The target is a thioredoxin domain-containing protein: MKVLKFGAVWCTGCIVMKPIWAEIEEEIPELKAEYFDYDENPEEIKKWDIGDEIPVFIFLDKEGKEFNRVVGQRSKEELVKFVKENLQK

The starting binder is a nanobody (VHH), numbered sequentially along its chain: EVQLVESGGGVVQPGGSLRLSCAASGFTVGDYFMSWVRQAPGKGPEWVSSILPGDGTTLYADSVKGRFTISRDNSKNTLYLQMNSLRPEDTALYYCAKESKDISYRLEYSSQGTLVTVSS

The predicted pose of the binder on its target:
């Protein structure tokens, strides 16, 4: 399982989510994560069909296929539960 | 008329300290999501720290956590960034930013910024 994180420096929801993901990644080191700045990565934005609303978190299985995505802020507790339940994907 | 005026930048040696100020007018700093953002020469903007409206919850980038402290003084309508244990990679133009009144979840930056140079 891997998470792609899309955000921007001007996005307050993206800012709030940064320390939340840092804690999750520290607690679940098996989780692979990659960050793309919305303004600096137009090709990835197009590839993953990222709309105008950020942050976006895309969850990929071990073959690199998207099986879920989240748009907007979420609590640490909600994200930890989801990641632990799907870690083997 | 919303205005943000940064000050307190300068040249310091590694390990030194600086306190940046952002004097605000046209709004109350305690009512808004306020941030410090920096831009090193030749690089894109980097988020540094934020303080949330209301209870004043603070957030920090991993690169500055434990070294920088964001704060505000509502009586002076001023945002601060206390910068300790400065490193050469902290060299940048520092901007304060305010959450947009008209566009939620978006920061509006000051135009000028204050320059911090960490060099021996």
């Amino acid at each position: 399982m891997k998470v792609l994180k899309f955000g921007a420096v001007w996005c307050t929801g993206c800012i709030v989510m940064k320390p939340i993901w840092a804690e999750i990644e520290e607690e679940i080191p098996e989780l692979k994560a990659e960050y793309f700045d919305y303004d600096e990565n137009p090709e990835e934005i197009k590839k993953w069909d990222i709309g105008d609303e950020i942050p976006v978190f895309i969850f990929l299985d071990k073959e690199g296929k998207e099986f879920n995505r989240v748009v907007g802020q979420r609590s640490k507790e909600e994200l930890v539960k989801f990641v632990k339940e799907n870690l083997q994907k | 008329e919303v205005q943000l005026v940064e000050s307190g930048g300068g040249v310091v040696q590694p390990g030194g300290s600086l306190r940046l100020s952002c004097a605000a007018s046209g709004f109350t700093v305690g009512d808004y999501f306020m941030s410090w953002v920096r831009q090193a020469p030749g690089k894109g903007p980097e988020w540094v720290s934020s303080i949330l409206p209301g209870d004043g919850t603070t957030l920090y980038a991993d690169s500055v956590k434990g070294r920088f402290t964001i704060s505000r003084d509502n009586s002076k309508n001023t945002l601060y960034l206390q910068m300790n244990s400065l490193r050469p990679e902290d060299t940048a133009l520092y901007y304060c930013a305010k959450e947009s009144k008209d566009i939620s979840y978006r920061l509006e930056y000051s135009s000028q910024g204050t320059l911090v140079t960490v060099s021996s």

All structures and effects here come from a model that predicts and rates the interface, and none is measured.

The first mutant is L59H+R106Q. In the starting binder, L59 rests against target V16 and R106 lies against target W10. The predicted outcome for binding is a large decline. The model cannot place this mutant reliably, so there are no new contacts to read. Either replacement could remove useful packing, but their effects cannot be separated. The starting design remains the current lead.

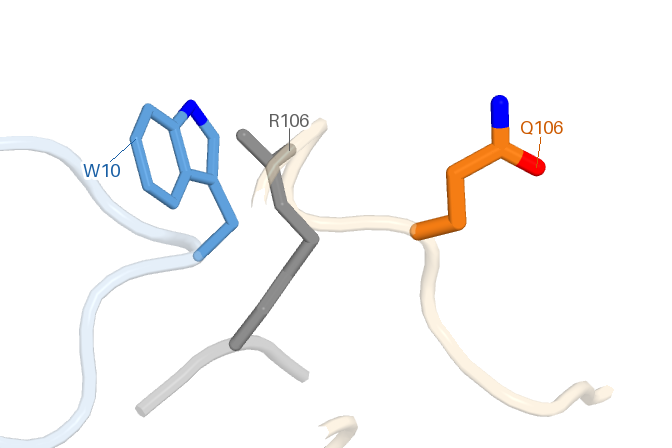
R106Q beside target W10, with the mutant laid onto the earlier design's pose, the old side chain in gray, the new one in orange and the target in blue. The close-ups each come from a single predicted structure, whose polar contacts are dashed; a bond that most other predictions lack is treated as absent in the text.

R106S changes only the binder arginine that lies against target W10. Binding is predicted to weaken relative to the current lead. The modelled complex is again uncertain. Arginine offers a long chain and a flat guanidinium group to an indole ring, and serine is probably too short to cover the same surface.

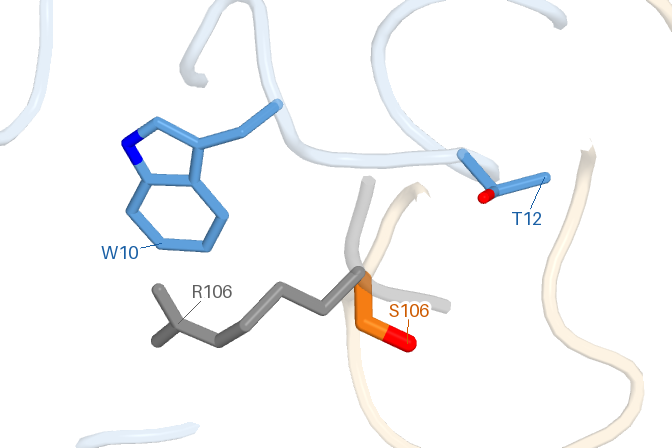
R106S, shown with target W10 and T12.

Y105I+R106W replaces the same arginine along with binder Y105, which only grazes target W10, C11 and T12. Against the target, this mutant shows a large loss in computed affinity. No dependable binding geometry emerges. An aromatic ring at 106 does not suffice in this combination, although the isoleucine at 105 may share the blame.

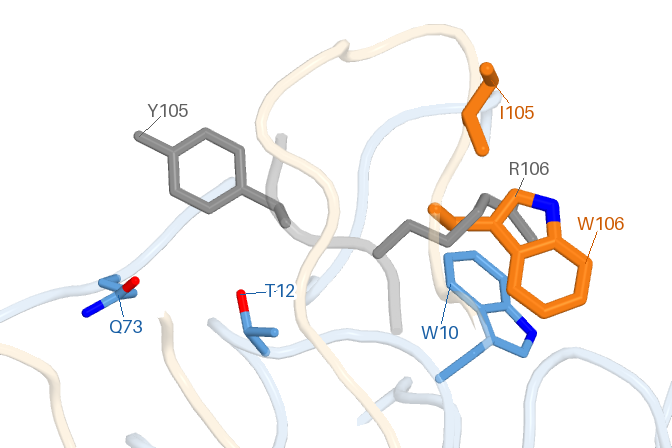
Y105I+R106W laid onto the earlier design's pose, with target W10, T12 and Q73.

Y109W enlarges a binder side chain that makes only glancing contact with target V9 and W10. The expected result is an improvement in binding. The new tryptophan settles against target W10, and its larger ring system probably reaches this nonpolar loop better than tyrosine does. The mutant becomes the current lead.

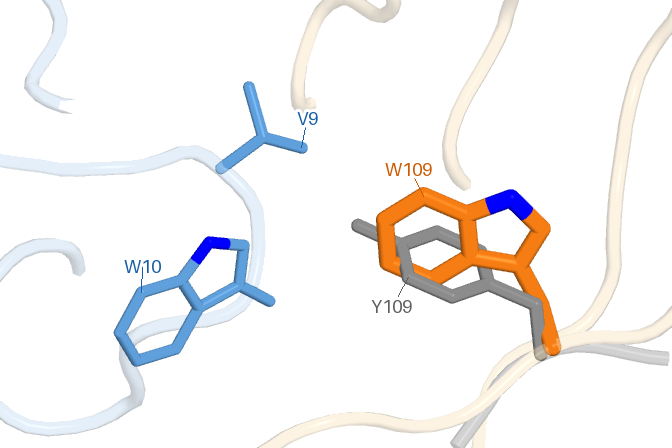
Y109W, shown with target V9 and W10.

S104P+Y105K alters neighboring residues in the binder's CDR3 loop. In the current lead, S104 has no consistent contact with the target, while Y105 forms a hydrogen bond from its backbone to that of target T12. The prediction is for improved binding relative to the lead. P104 also makes no lasting contact, and K105 keeps the backbone pairing while adding further backbone hydrogen bonding to T12. Proline may stiffen the loop, or lysine may suit the site better, but neither can be credited alone. Both replacements are carried forward.

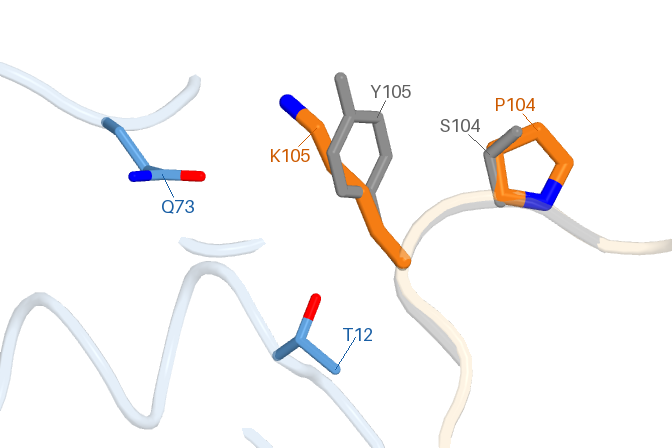
S104P+Y105K, shown with target T12 and Q73.

L107F replaces a binder leucine that pairs its backbone with that of target W10 and nestles among W10, T12 and I15. Modelled affinity suffers a large loss. The mutant has no trustworthy placement on the target. A rigid phenyl ring may be too bulky for this space, and crowding here could also pull the paired backbones apart.

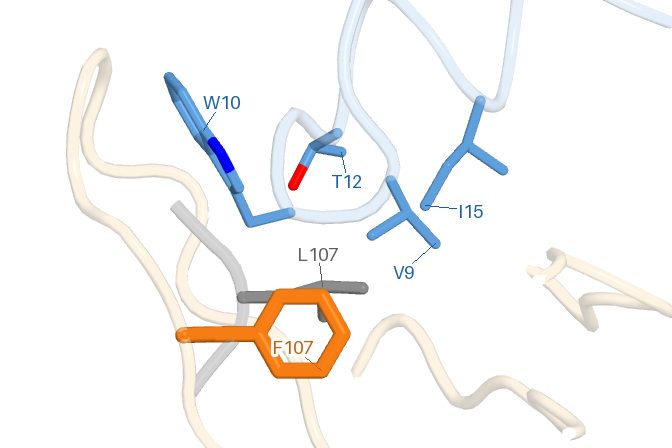
L107F, shown with target V9, W10, T12 and I15.

S50A removes the hydroxyl from a binder residue at the very edge of contact with target I15. The computed outcome is a decline in binding. Alanine brushes I15 just as lightly, while binder F33 loses its contact with target V16. Serine may help position its neighbors, but the contacts at position 50 itself do not explain the result.

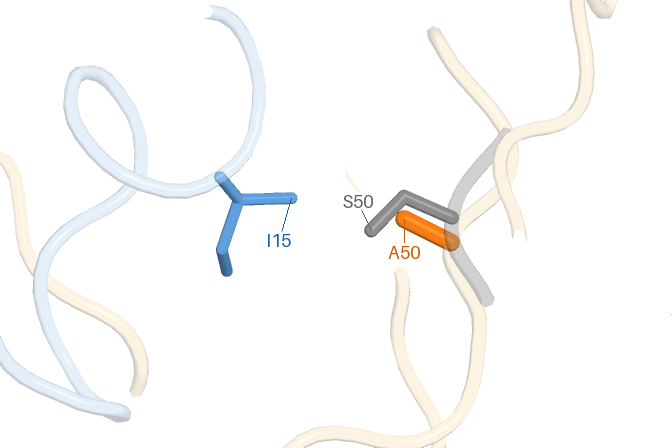
S50A, shown with target I15.

K105I replaces the binder lysine whose backbone hydrogen-bonds to target T12. Predicted binding is weaker than for the current lead. Isoleucine holds no steady contact with the target, and a new contact between binder L59 and target I15 does not compensate. Because the lost bonds involve the main chain, a likely explanation is that a beta-branched residue disfavors the loop shape that presents them.

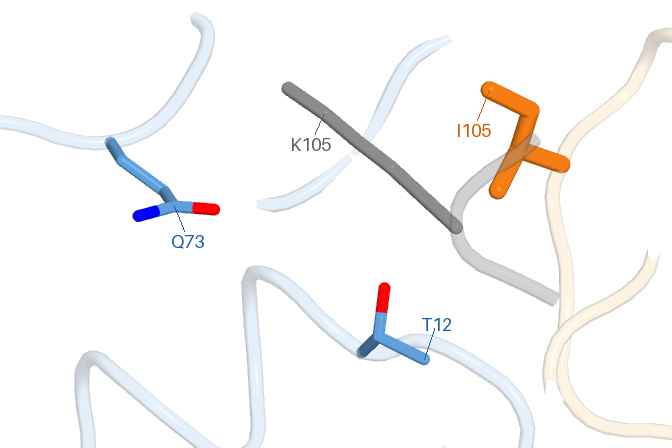
K105I, shown with target T12 and Q73.

W109Y restores tyrosine where the binder's tryptophan leans on target W10. The mutant shows a loss in predicted affinity. Tyrosine still reaches W10, and binder P45 gains contact with target V9. However, binder V37 leaves V9, binder E99 loses its hydrogen bond to target T12, and binder L107 parts from target I15. The larger ring therefore seems to help seat the surrounding interface, and W109 stays.

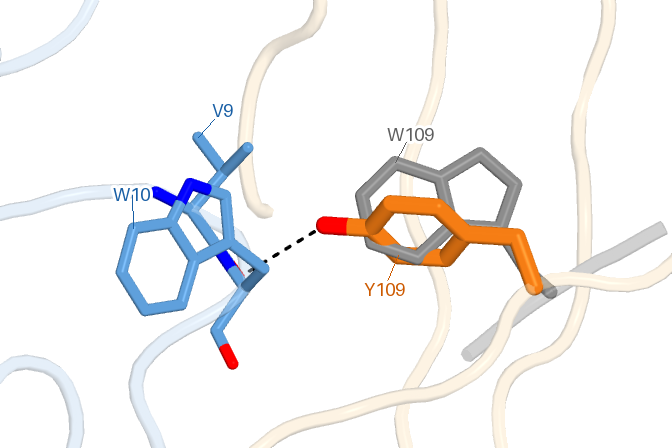
W109Y, shown with target V9 and W10.

L59N puts a polar amide in place of the binder leucine that rests on target V16. The modelled consequence is a steep decline in binding. Asparagine only skims target P19, and binder K105 loses its backbone hydrogen bonds to target T12. This part of the target helix is nonpolar, so it probably offers an amide little in return for shedding water.

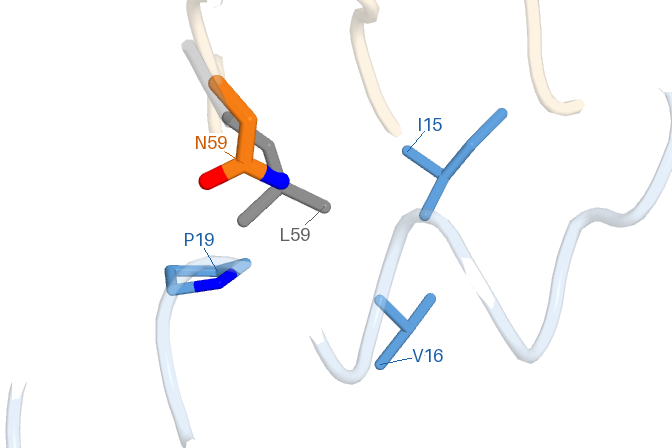
L59N, shown with target I15, V16 and P19.

L59I exchanges that same leucine, still against target V16, for its isomer. Binding is predicted to improve over the current lead. Isoleucine sits against target I15 and P19 instead of V16, while binder L107 gives up its contact with I15. Size and hydrophobicity are nearly unchanged, so the benefit probably comes from branching that better fits the helix surface. I59 joins the current lead.

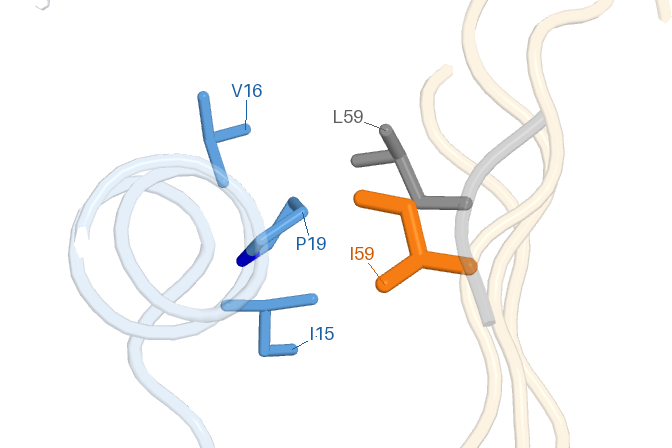
L59I, shown with target I15, V16 and P19.

I59L+E108D returns leucine to the binder position touching target I15 and P19, and shortens binder E108, which has no persistent target contact. The calculation gives a loss in affinity. Leucine contacts target I15 and V16, and D108 remains uninvolved. The hydrogen bonds from binder E99 to target T12 and from binder K105 to target Q73, both present in the lead, disappear. The result agrees with a preference for isoleucine at 59, though E108D may contribute.

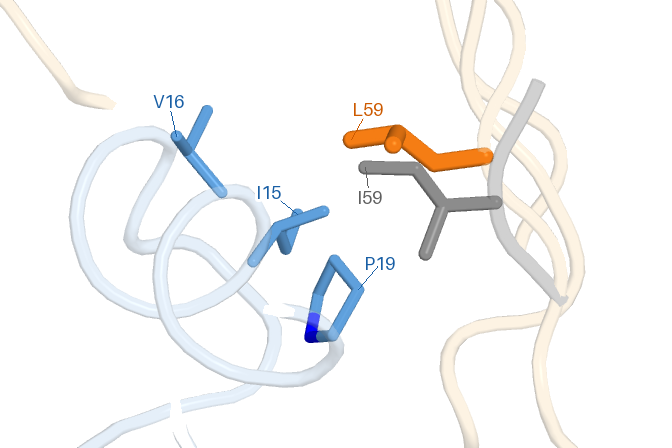
I59L, shown with target I15, V16 and P19.

I59A cuts the binder side chain spanning target I15 and P19 down to a methyl group. The predicted outcome is a large decline in binding. Alanine has no stable contact with the target, and the bond between binder K105 and target Q73 is lost. Nonpolar character alone appears insufficient here, since the side chain must also reach the helix.

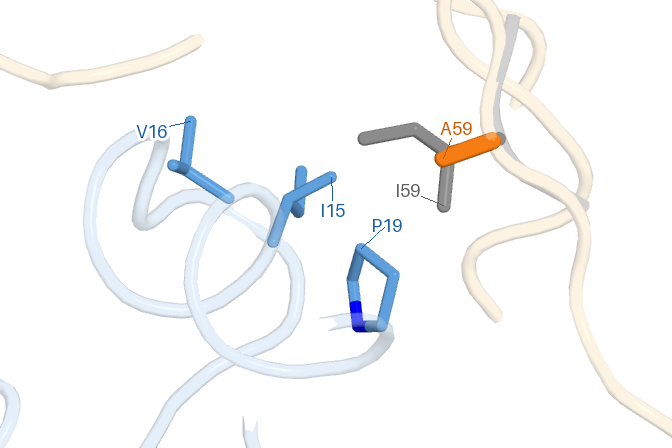
I59A, shown with target I15, V16 and P19.

E99Y replaces a binder glutamate that both touches and hydrogen-bonds to target T12. Relative to the current lead, binding is expected to be much weaker. Tyrosine hydrogen-bonds to the backbone of target V9 and contacts target W10, T12 and I15, while binder P45 and K105 gain packing against V9 and T12, respectively. In exchange, binder K105 loses its bond to target Q73, binder L107 loses target T12, and binder W109 loses target W10. The ring probably makes its own contacts by displacing better ones, so a well-connected new residue need not mean a better interface.

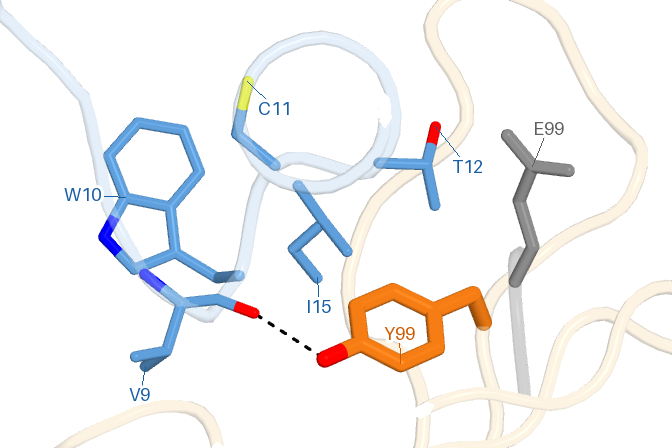
E99Y, shown with target V9, W10, C11, T12 and I15.

W109L removes the binder indole that, in the current lead, covers target V9 and W10. This mutant registers a loss in modelled affinity. Leucine keeps no regular contact with either residue. Together with the tyrosine comparisons, this suggests that position 109 benefits from the reach and broad face of tryptophan.

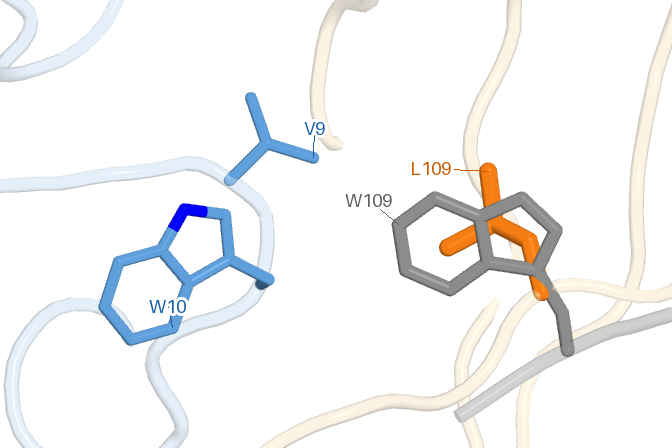
W109L, shown with target V9 and W10.

L107I moves the branch point of the binder leucine that contacts target W10 and T12 and pairs with the W10 backbone. The computed effect on binding is a decline. Isoleucine preserves the backbone bond and the packing with W10 but no longer reaches T12. Binder E99 and K105 also lose their hydrogen bonds to target T12 and Q73, respectively. The exchange favored at position 59 is disfavored here, probably because this site is shaped for a branch farther from the backbone.

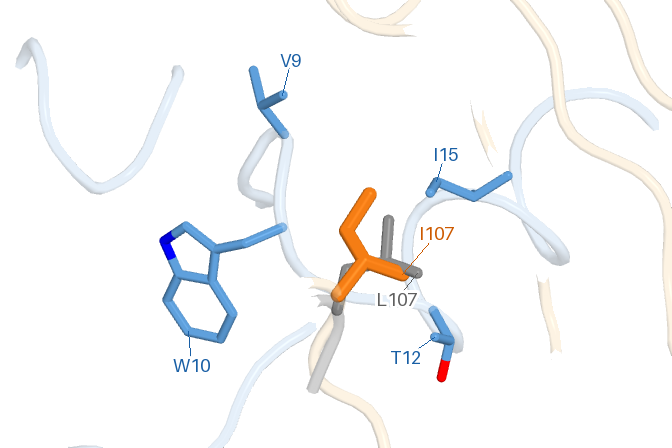
L107I, shown with target V9, W10, T12 and I15.

I59V+L107Y shortens the binder residue against target I15 and P19, and puts an aromatic ring in place of the binder leucine against target W10 and T12. The prediction is a large loss in affinity. The model finds no convincing arrangement for the complex. The resemblance to L107F points to crowding at 107, but valine at 59 is not tested alone and may add to the loss.

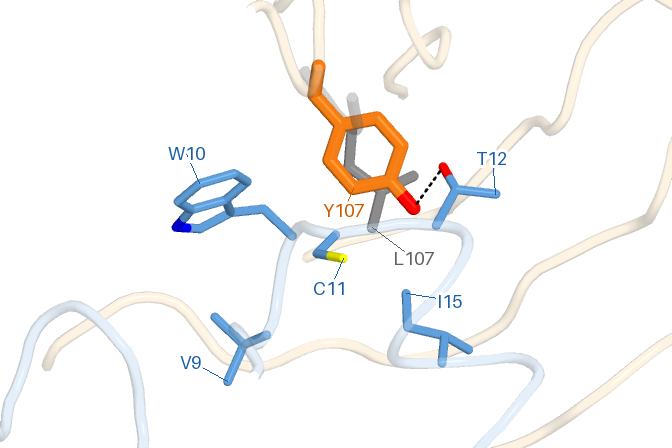
L107Y, shown with target V9, W10, C11, T12 and I15.

The best design overall carries L59I+S104P+Y105K+Y109W. Its predicted binding ranks far above that of the starting nanobody, and its interface is modelled with confidence.

Its sequence is: EVQLVESGGGVVQPGGSLRLSCAASGFTVGDYFMSWVRQAPGKGPEWVSSILPGDGTTIYADSVKGRFTISRDNSKNTLYLQMNSLRPEDTALYYCAKESKDIPKRLEWSSQGTLVTVSS

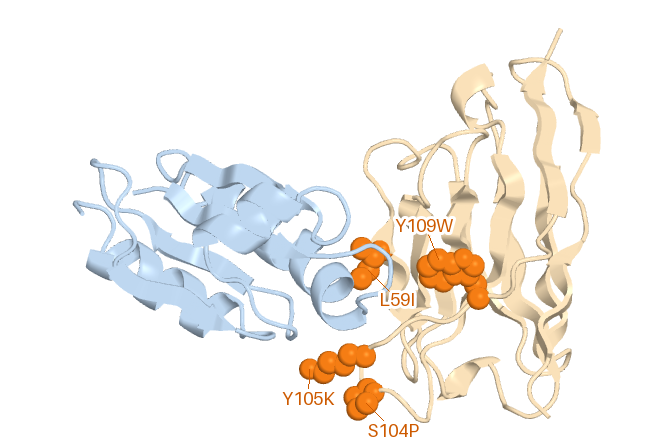
The whole final complex, with the target in pale blue, the binder in pale orange and the side chains of L59I+S104P+Y105K+Y109W as orange spheres.

The predictions favor a binder that covers both the target's V9 and W10 loop and the nonpolar face of the adjoining helix. At the loop, binder R106, L107 and W109 gather around target W10, with V37 and W109 meeting target V9. Position 106 does best with its long arginine, although only serine is compared with it in isolation. Position 107 favors leucine, with its backbone paired to target W10, and position 109 favors tryptophan over tyrosine or leucine. On the helix, binder position 59 calls for a hydrophobic side chain with enough reach, preferably isoleucine against target I15 and P19. Binder F33 and W47 also cover this helix, but no alternatives to them are tested.

The polar contacts center on target T12, which hydrogen-bonds to binder E99 and to the backbone of binder K105, while K105 also bonds to target Q73. The predictions support keeping both residues, along with binder S50. Binder P104 accompanies the lysine, and its separate value is unknown. The choices to avoid are aromatic rings at binder positions 99 and 107, isoleucine at 105 or 107, a small or polar residue at 59, and smaller side chains at 106 or 109.